# Shaping a minibinder for an Agrobacterium DUF7352 protein

An asparagine on a short helix marks the binding site on this DUF7352 domain-containing protein from Agrobacterium. It faces a loop of an 86-residue minibinder, whose third and fourth helices meet the neighbouring strands and loops.

Target sequence: MAIAVHKQSIDLNKDVQSDSTVTLKLPPWSEILAIAEQEVGSGRLAVWYRCNPGLPSDCDRTIHVVGIGHPCPPKVKARYISTILLHGGSLVLHFFEEAA

Starting binder: SALEELRRAYQAVAREFERLKREGAPAEEYKRLLRYLAEVYEPVDPAKARSIRRVAELINNPDLFYLLEGQLLYETDQFVKEREAQ

Structure prediction before any mutation:
């Protein structure tokens, strides 16, 4: 019934896979709002999303992590979320969600 | 020149990163290459050298080093081209 904003953590060192993706489990019909460093300089990211908190977090959502100089996912298959400057811009990452 | 040394170094680092990725090498092998690149950067851009060393200490996932490599190659190529145009 009530729609809420919830948060999950992403640990880049643990969660980025060999195909440069992160898989999140979210409730059905959730809308990803933003990805950012919650604590500046920590290297730990948060993803905020709108959801129905009464639904189980069992839907896989794929996030592409794109670096400067690397191929970007086609726009048709991916939605831009955010750009994050890590460690003062020493590593710049762009996040896109793969369409379902 | 220092710029030519940087150009040669980052091209060598790029080849070694590709080898390390193929071989599934541990993070320390990538860190060694990054520290070498920082050493070559020191006389031409000390701030960049410090940046590279810092990120080398913080990253432990080989898949993140892949993303960092792309950025460093792009940035270094642009840096060298800009300095050669001046």
């Amino acid at each position: 019934m009530a729609i809420a904003v919830h948060k999950q953590s992403i640990d880049l060192n643990k969660d980025v896979q060999s195909d440069s993706t992160v898989t999140l489990k979210l409730p059905p019909w959730s809308e990803i709002l933003a990805i950012a460093e919650q604590e500046v300089g920590s290297g730990r990211l948060a993803v905020w999303y709108r959801c129905n908190p009464g639904l189980p977090s069992d839907c896989d959502r794929t996030i592409h992590v794109v670096g400067i100089g690397h191929p970007c996912p086609p726009k048709v298959k991916a939605r831009y979320i955010s750009t994050i400057l890590l460690h003062g811009g020493s590593l710049v990452l762009h996040f896109f969600e793969e369409a379902a | 020149s220092a710029l030519e040394e940087l150009r040669r170094a980052y091209q060598a680092v790029a080849r070694e990163f590709e080898r390390l990725k193929r071989e599934g090498a541990p993070a320390e092998e990538y860190k060694r290459l990054l520290r070498y690149l920082a050493e070559v950067y020191e006389p031409v851009d000390p701030a960049k050298a410090r940046s590279i060393r810092r990120v080398a200490e913080l990253i432990n996932n080989p898949d993140l080093f892949y993303l960092l490599e792309g950025q460093l190659l792009y940035e270094t190529d642009q840096f060298v081209k800009e300095r050669e145009a001046q």

All structures and effects of sequence changes here are computed, not measured. Each variant carries replacements in the binder and is compared with the parent sequence, the best design up to that point.

## 1. I59S+Y66Q

What happens when Ile59 becomes serine and Tyr66 glutamine?

Prediction: Computed binding drops sharply, and no reliable complex emerges. In the parent sequence, Ile59 only grazes target Asn13 and Leu91, while Tyr66 lies against target His70 and hydrogen-bonds to it through the backbone. Losing the ring may matter, but either replacement could be responsible.

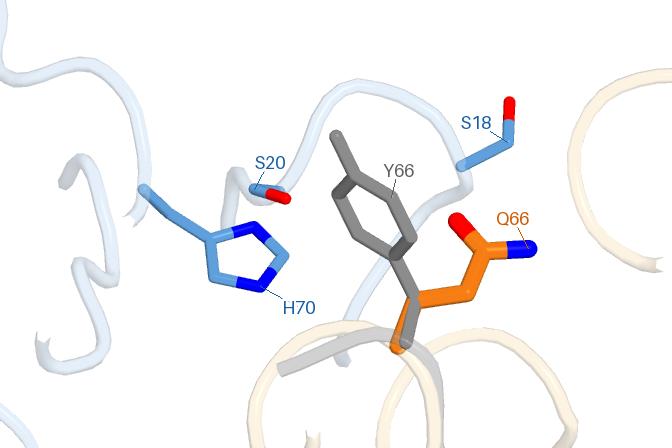
Y66Q beside target Ser18, Ser20 and His70, with the old side chain gray, the new one orange and the target's residues blue. The close-ups each come from a single predicted structure, whose polar contacts are dashed; the text goes by what most predictions agree on, which may be fewer bonds.

## 2. Y66M+Q71R

How does methionine at 66 fare with arginine at 71?

Prediction: This is a far poorer predicted binder, with no dependable placement. It gives up both the ring beside target His70 and the Gln71 amide, which hydrogen-bonds to the target backbone at Gly89, Ser90 and Val92. Arginine probably cannot reproduce that geometry.

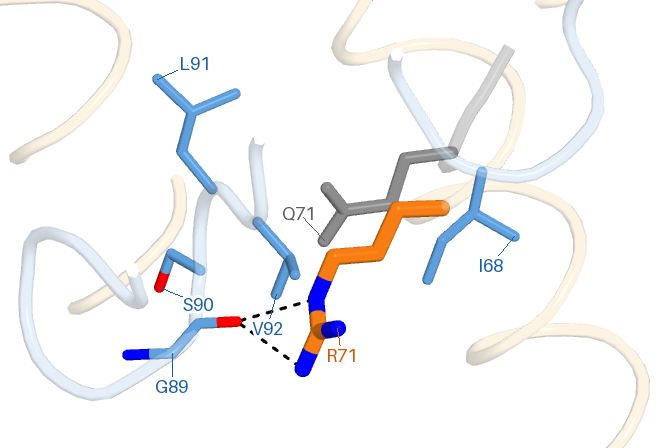
Q71R near target Ile68, Gly89, Ser90 and Val92.

## 3. L64R

What does arginine do in place of Leu64?

Prediction: It is expected to reduce affinity greatly. Leu64 nestles against target Leu12, Asn13 and Val16, whereas the variant has no convincing bound position. A long, charged side chain likely suits this largely nonpolar patch poorly.

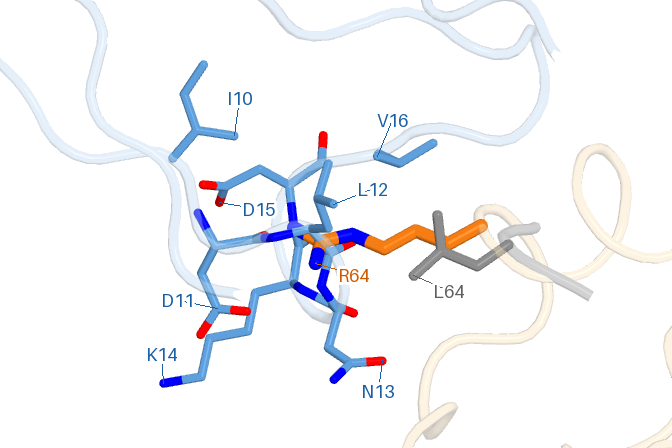
L64R laid onto the parent sequence's pose, near target Leu12, Asn13 and Val16.

## 4. N61W

What if the loop residue Asn61 becomes tryptophan?

Prediction: The modelled interface deteriorates severely, leaving the docking uncertain. Asn61 hydrogen-bonds to the backbone of target Leu12, Asn13 and Val16. Its compact amide can both donate and accept hydrogen bonds, a role the bulky indole presumably cannot fill.

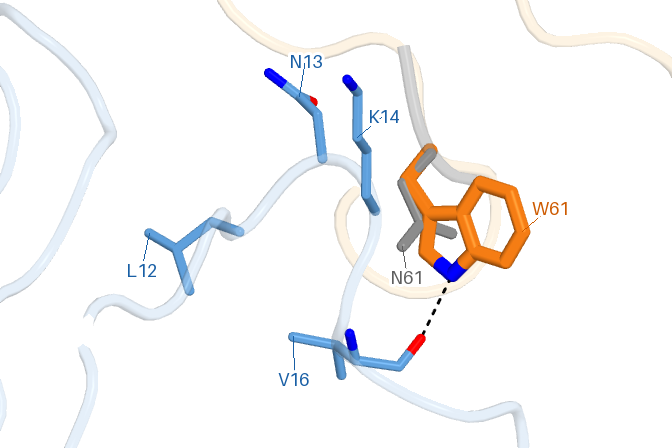
N61W beside target Leu12, Asn13, Lys14 and Val16.

## 5. L67V+Y74S

What follows from shortening both Leu67 and Tyr74?

Prediction: The variant is expected to be a much weaker binder and cannot be placed reliably. Leu67 normally meets target Val65 and Leu93, and Tyr74 covers target Ile68. Valine and serine may fall short of these hydrophobic surfaces.

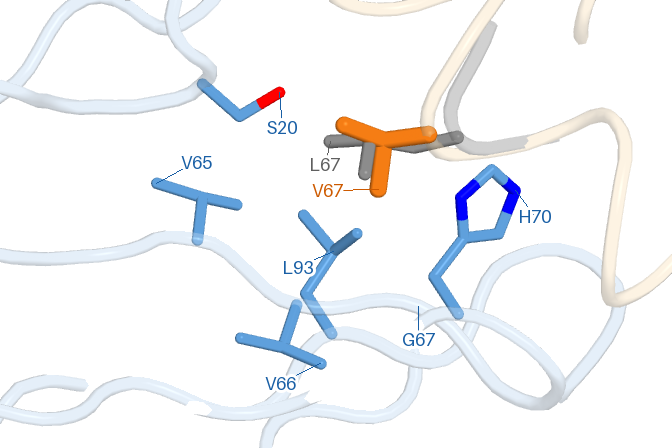
L67V near target Val65, Val66 and Leu93.

## 6. D63N+L64H

How do asparagine at 63 and histidine at 64 affect the design?

Prediction: Computed binding falls steeply, with no trustworthy arrangement to inspect. Asp63 contacts target Gln17 and Ser18, and asparagine keeps its shape while removing its charge. Polar histidine beside target Leu12 and Val16 is a plausible cause, though not an isolated one.

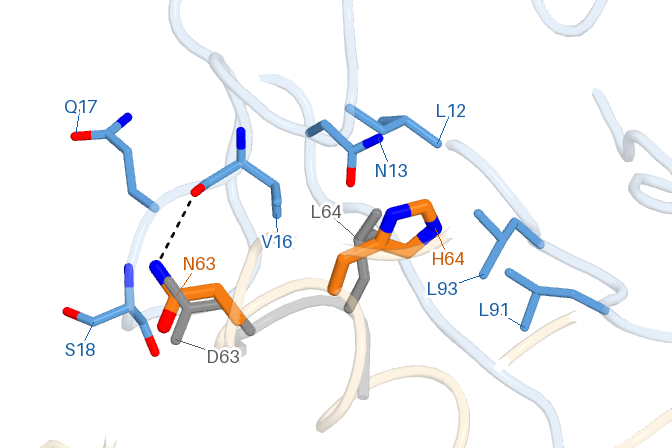
D63N+L64H near target Leu12, Val16, Gln17 and Ser18.

## 7. R54K

Does exchanging Arg54 for lysine matter?

Prediction: Expected affinity is essentially unchanged, and the parent sequence stays. Arg54 just brushes target His87, and lysine makes no lasting contact. Keeping the charge at a peripheral position probably disturbs little.

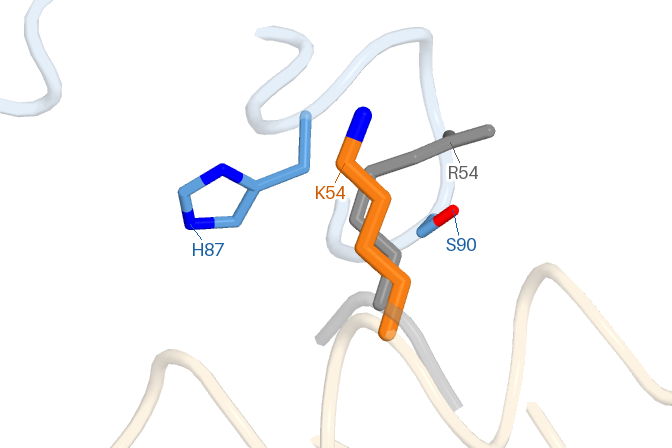
R54K near target His87 and Ser90.

## 8. I59Y+L64K

What comes of tyrosine at 59 with lysine at 64?

Prediction: The pair is expected to reduce affinity drastically, and the complex is poorly defined. Tyrosine enlarges a marginal contact residue, while lysine brings charge toward target Leu12 and Val16. The resemblance to L64R suggests that lysine contributes.

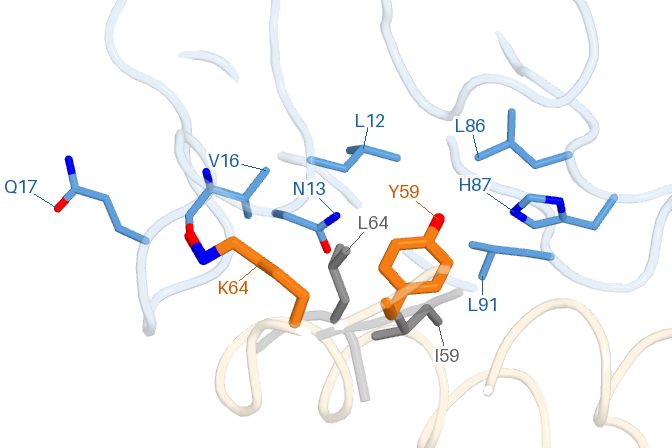
I59Y+L64K near target Leu12, Asn13, Val16 and His87.

## 9. L64F+Q71N

What if position 64 turns aromatic while the amide at 71 shortens?

Prediction: Computed binding goes down. Phe64 touches target Leu12 and Asn13 but exchanges target Val16 for Leu91. Asn71 keeps hydrogen bonds to the backbone of target Ser90 and Val92, losing those to Gly89 and Ile68. Binder Tyr66 also loses its bond to target His70. Similar chemistry seems to preserve docking, but with a poorer fit despite new contacts elsewhere.

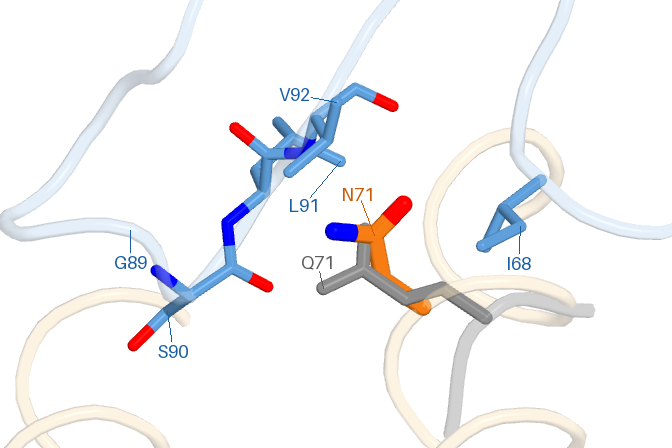
Q71N beside target Ile68, Gly89, Ser90 and Val92.

## 10. D63H+V80I

How does histidine at 63 fare with isoleucine at 80?

Prediction: The modelled interface improves, and both replacements enter the parent sequence. His63 retains the aspartate's contacts with target Gln17 and Ser18, including the hydrogen bond to the Ser18 backbone, and also reaches target Val16. Position 80 has no persistent target contact before or after. The ring's added packing may explain the gain, although neither replacement is tested alone.

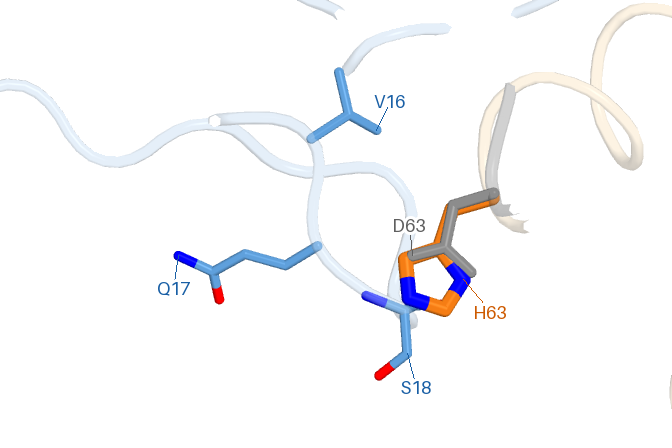
D63H beside target Val16, Gln17 and Ser18.

## 11. N60S+E75F

What do serine at 60 and phenylalanine at 75 change?

Prediction: They make a much poorer predicted binder. Ser60 keeps the backbone hydrogen bond to target Asn13 and adds one from its side chain. Glu75 only skims target Ile68, and Phe75 finds no stable partner. These contacts do not explain so large a loss.

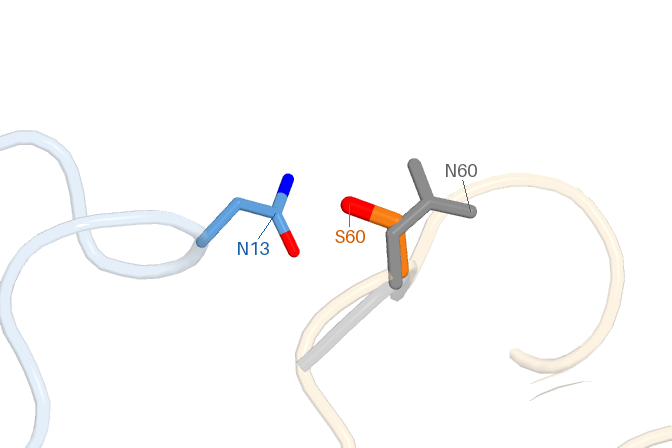
N60S next to target Asn13.

## 12. S51I+L67I

What happens with isoleucine at both 51 and 67?

Prediction: The modelled interface deteriorates greatly. Ile51 still touches target Ser90 but lacks the hydroxyl that hydrogen-bonded to it. Ile67 keeps target Val65 and loses Leu93, perhaps because it branches closer to the backbone than leucine. Either loss could contribute.

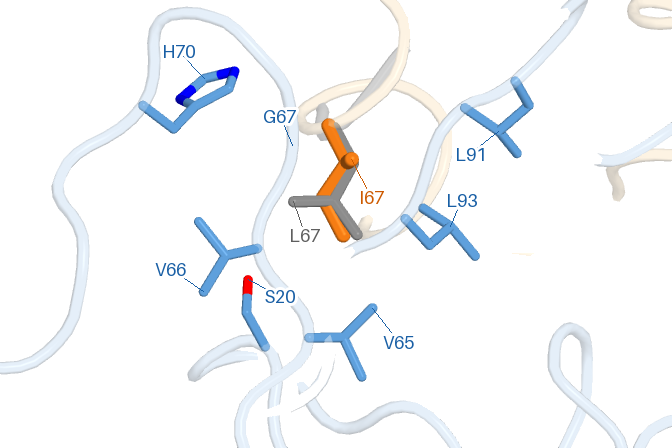
L67I near target Val65, Leu91 and Leu93.

## 13. Q71M+Y74R

How do methionine at 71 and arginine at 74 compare with the originals?

Prediction: A far weaker binder is expected. Both still contact target Ile68, and Met71 also lies along target Ser90, Leu91 and Val92, but the hydrogen bonds of Gln71 disappear. Packing alone may be insufficient here, though Arg74 could share the blame.

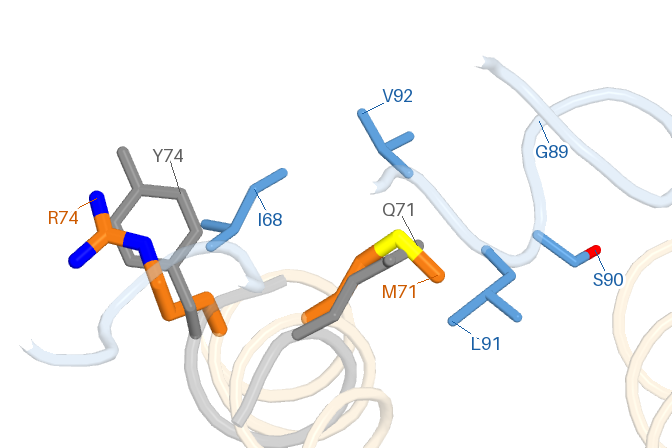
Q71M+Y74R near target Ile68, Ser90, Leu91 and Val92.

## 14. L67Y

What does tyrosine do in place of Leu67?

Prediction: It is expected to reduce affinity. Tyr67 keeps target Val65 and Leu93, spreads to Val16, Val66 and Gly67, and hydrogen-bonds to target Ser20 and the Val65 backbone. Meanwhile, binder His63 leaves target Val16 and Gln17 and bonds to Ser20. The larger ring may gain its contacts at this neighbour's expense.

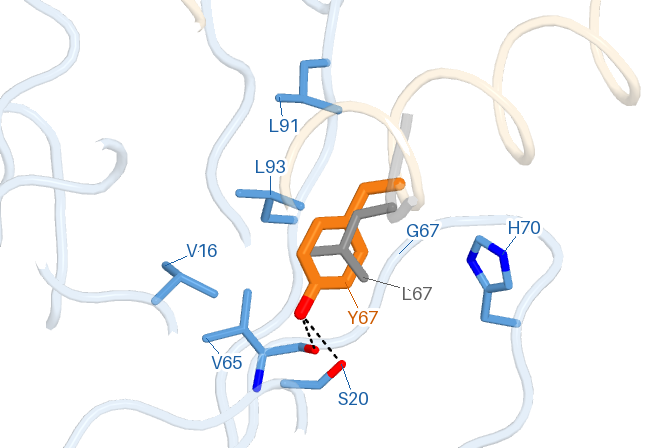
L67Y among target Val16, Ser20, Val65 and Leu93.

## 15. L67F

How does phenylalanine behave at the same position?

Prediction: Computed binding declines. Phe67 adds target Ser20 and Val66 to leucine's contacts, and binder His63 changes partners just as it does with tyrosine. This points to ring bulk, more than the hydroxyl, as the likely difficulty.

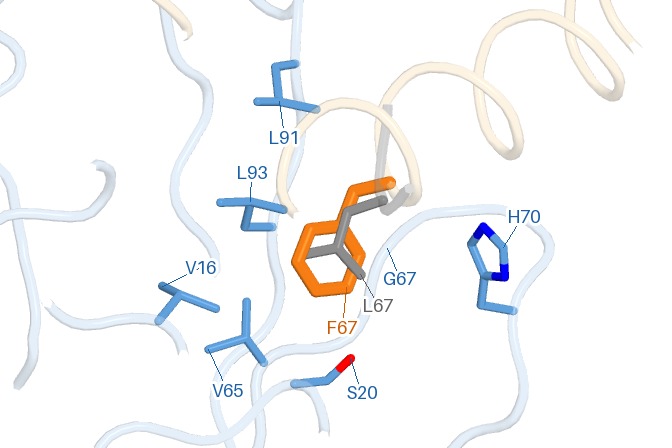
L67F among target Val16, Ser20, Val65 and Leu93.

## 16. Y10A

What if Tyr10, in the binder's first helix, becomes alanine?

Prediction: The variant is a better predicted binder and becomes the parent sequence. Neither residue steadily touches the target, so the effect is presumably indirect. Binder Lys21 gains a hydrogen bond to the target Ser18 backbone, and binder Glu69 takes over from Tyr66 in bonding to target His70. Binder Leu64 trades target Asn13 and Val16 for Leu91. Removing the ring may let the helices settle differently.

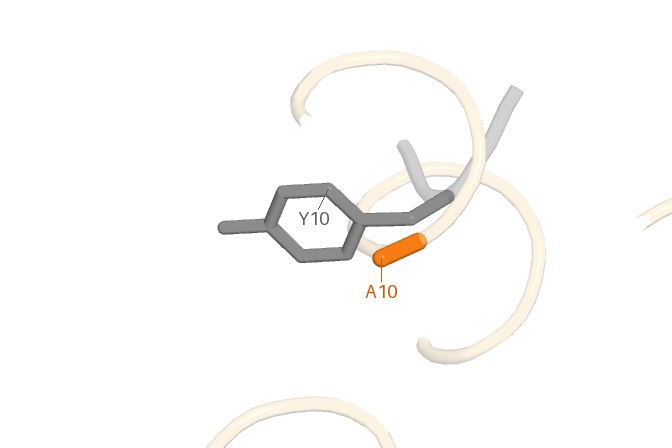
Y10A, with no target residue close enough to be drawn.

## 17. L64N+E75D

What results from asparagine at 64 and aspartate at 75?

Prediction: Computed binding plunges, and no credible complex remains. Glu75 has only a glancing contact with target Gly89, whereas Leu64 rests against target Leu12 and Leu91. A polar amide facing those leucines is the likelier problem.

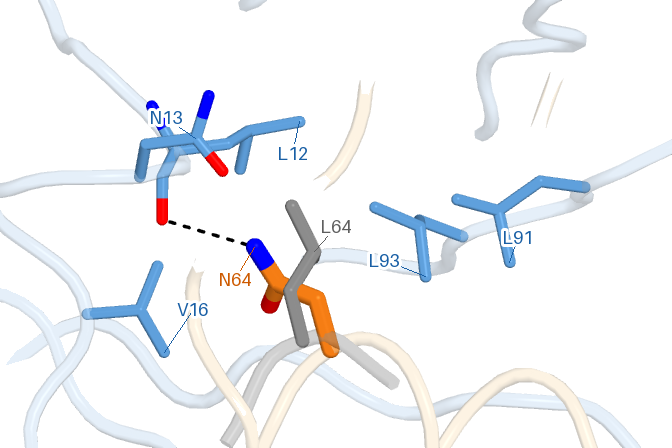
L64N near target Leu12, Val16 and Leu91.

## 18. L58A+L64E

What if Leu58 becomes alanine and Leu64 glutamate?

Prediction: This is expected to be a much weaker binder. Ala58 still touches target His87, but Glu64 abandons target Leu12 and Leu91 to hydrogen-bond with that histidine. Binder Asn60 and Asn61 lose bonds to target Asn13 and Leu12, respectively. New hydrogen bonds from binder Ser51 and Arg54 apparently do not compensate.

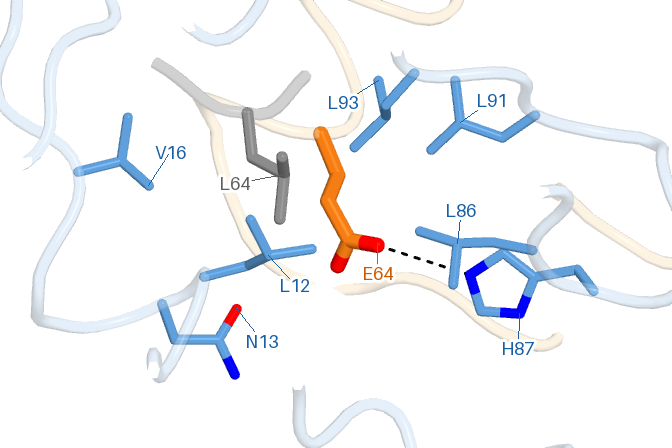
L64E near target Leu12, His87 and Leu91.

## 19. I59R+L68F

How does arginine at 59 fare with phenylalanine at 68?

Prediction: Together they are expected to enhance affinity, and both are kept. Where isoleucine hardly reaches the target, Arg59 lies against target His87 and hydrogen-bonds to it, to Asn13 and to the Gly43 backbone. Phe68 preserves leucine's contact with target Leu91. Binder Arg54 now engages target His87 and Ser90, although binder Gln71 loses its bond to target Gly89. Arginine's reach and polar tip offer a plausible explanation, but Phe68 may also contribute.

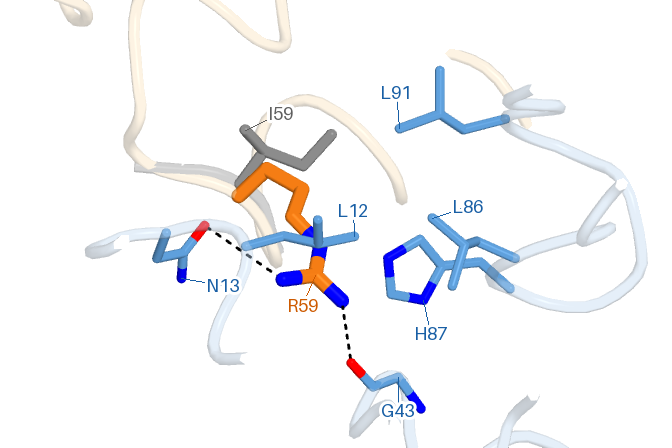
I59R among target Asn13, Gly43 and His87.

## The resulting design

The best design is variant 19, which carries Y10A+I59R+D63H+L68F+V80I. It is a far better predicted binder than the start, and its interface is modelled with confidence.

Final binder: SALEELRRAAQAVAREFERLKREGAPAEEYKRLLRYLAEVYEPVDPAKARSIRRVAELRNNPHLFYLFEGQLLYETDQFIKEREAQ

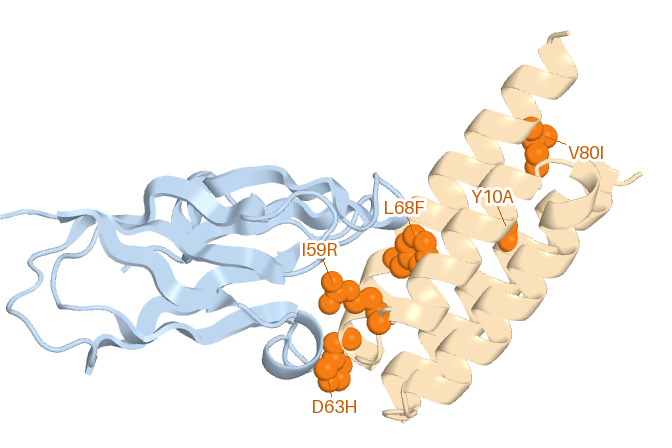
The whole final complex, with the target pale blue, the binder pale orange and side chains that differ from the start as orange spheres.

## What does this target want from a binder?

The predictions favor a hydrophobic centre flanked by amides that bond to the target's backbone. On one side, binder Asn61 meets target Leu12, Asn13 and Val16. On the other, binder Gln71 meets target Ser90 and Val92, though the evidence for it comes only from paired replacements. Between them, leucine is favored at binder position 64, against target Leu12 and Val16, and at 67, against target Val65 and Leu93.

Around this centre, the favored binder has a long hydrogen-bond donor at 59, histidine at 63 and a small hydroxyl side chain at 51. Its aromatic rings at 66, 68 and 74 cover target His70, Leu91 and Ile68, respectively. None of these choices is tested in isolation, whereas alanine at 10 improves computed binding on its own, from outside the interface.

The predictions argue against charged or polar side chains at 64, a bulky ring at 61 or 67, and probably also β-branching at 67 or giving up glutamine at 71. Extra contacts alone are a poor guide, especially when a neighbouring residue loses its own.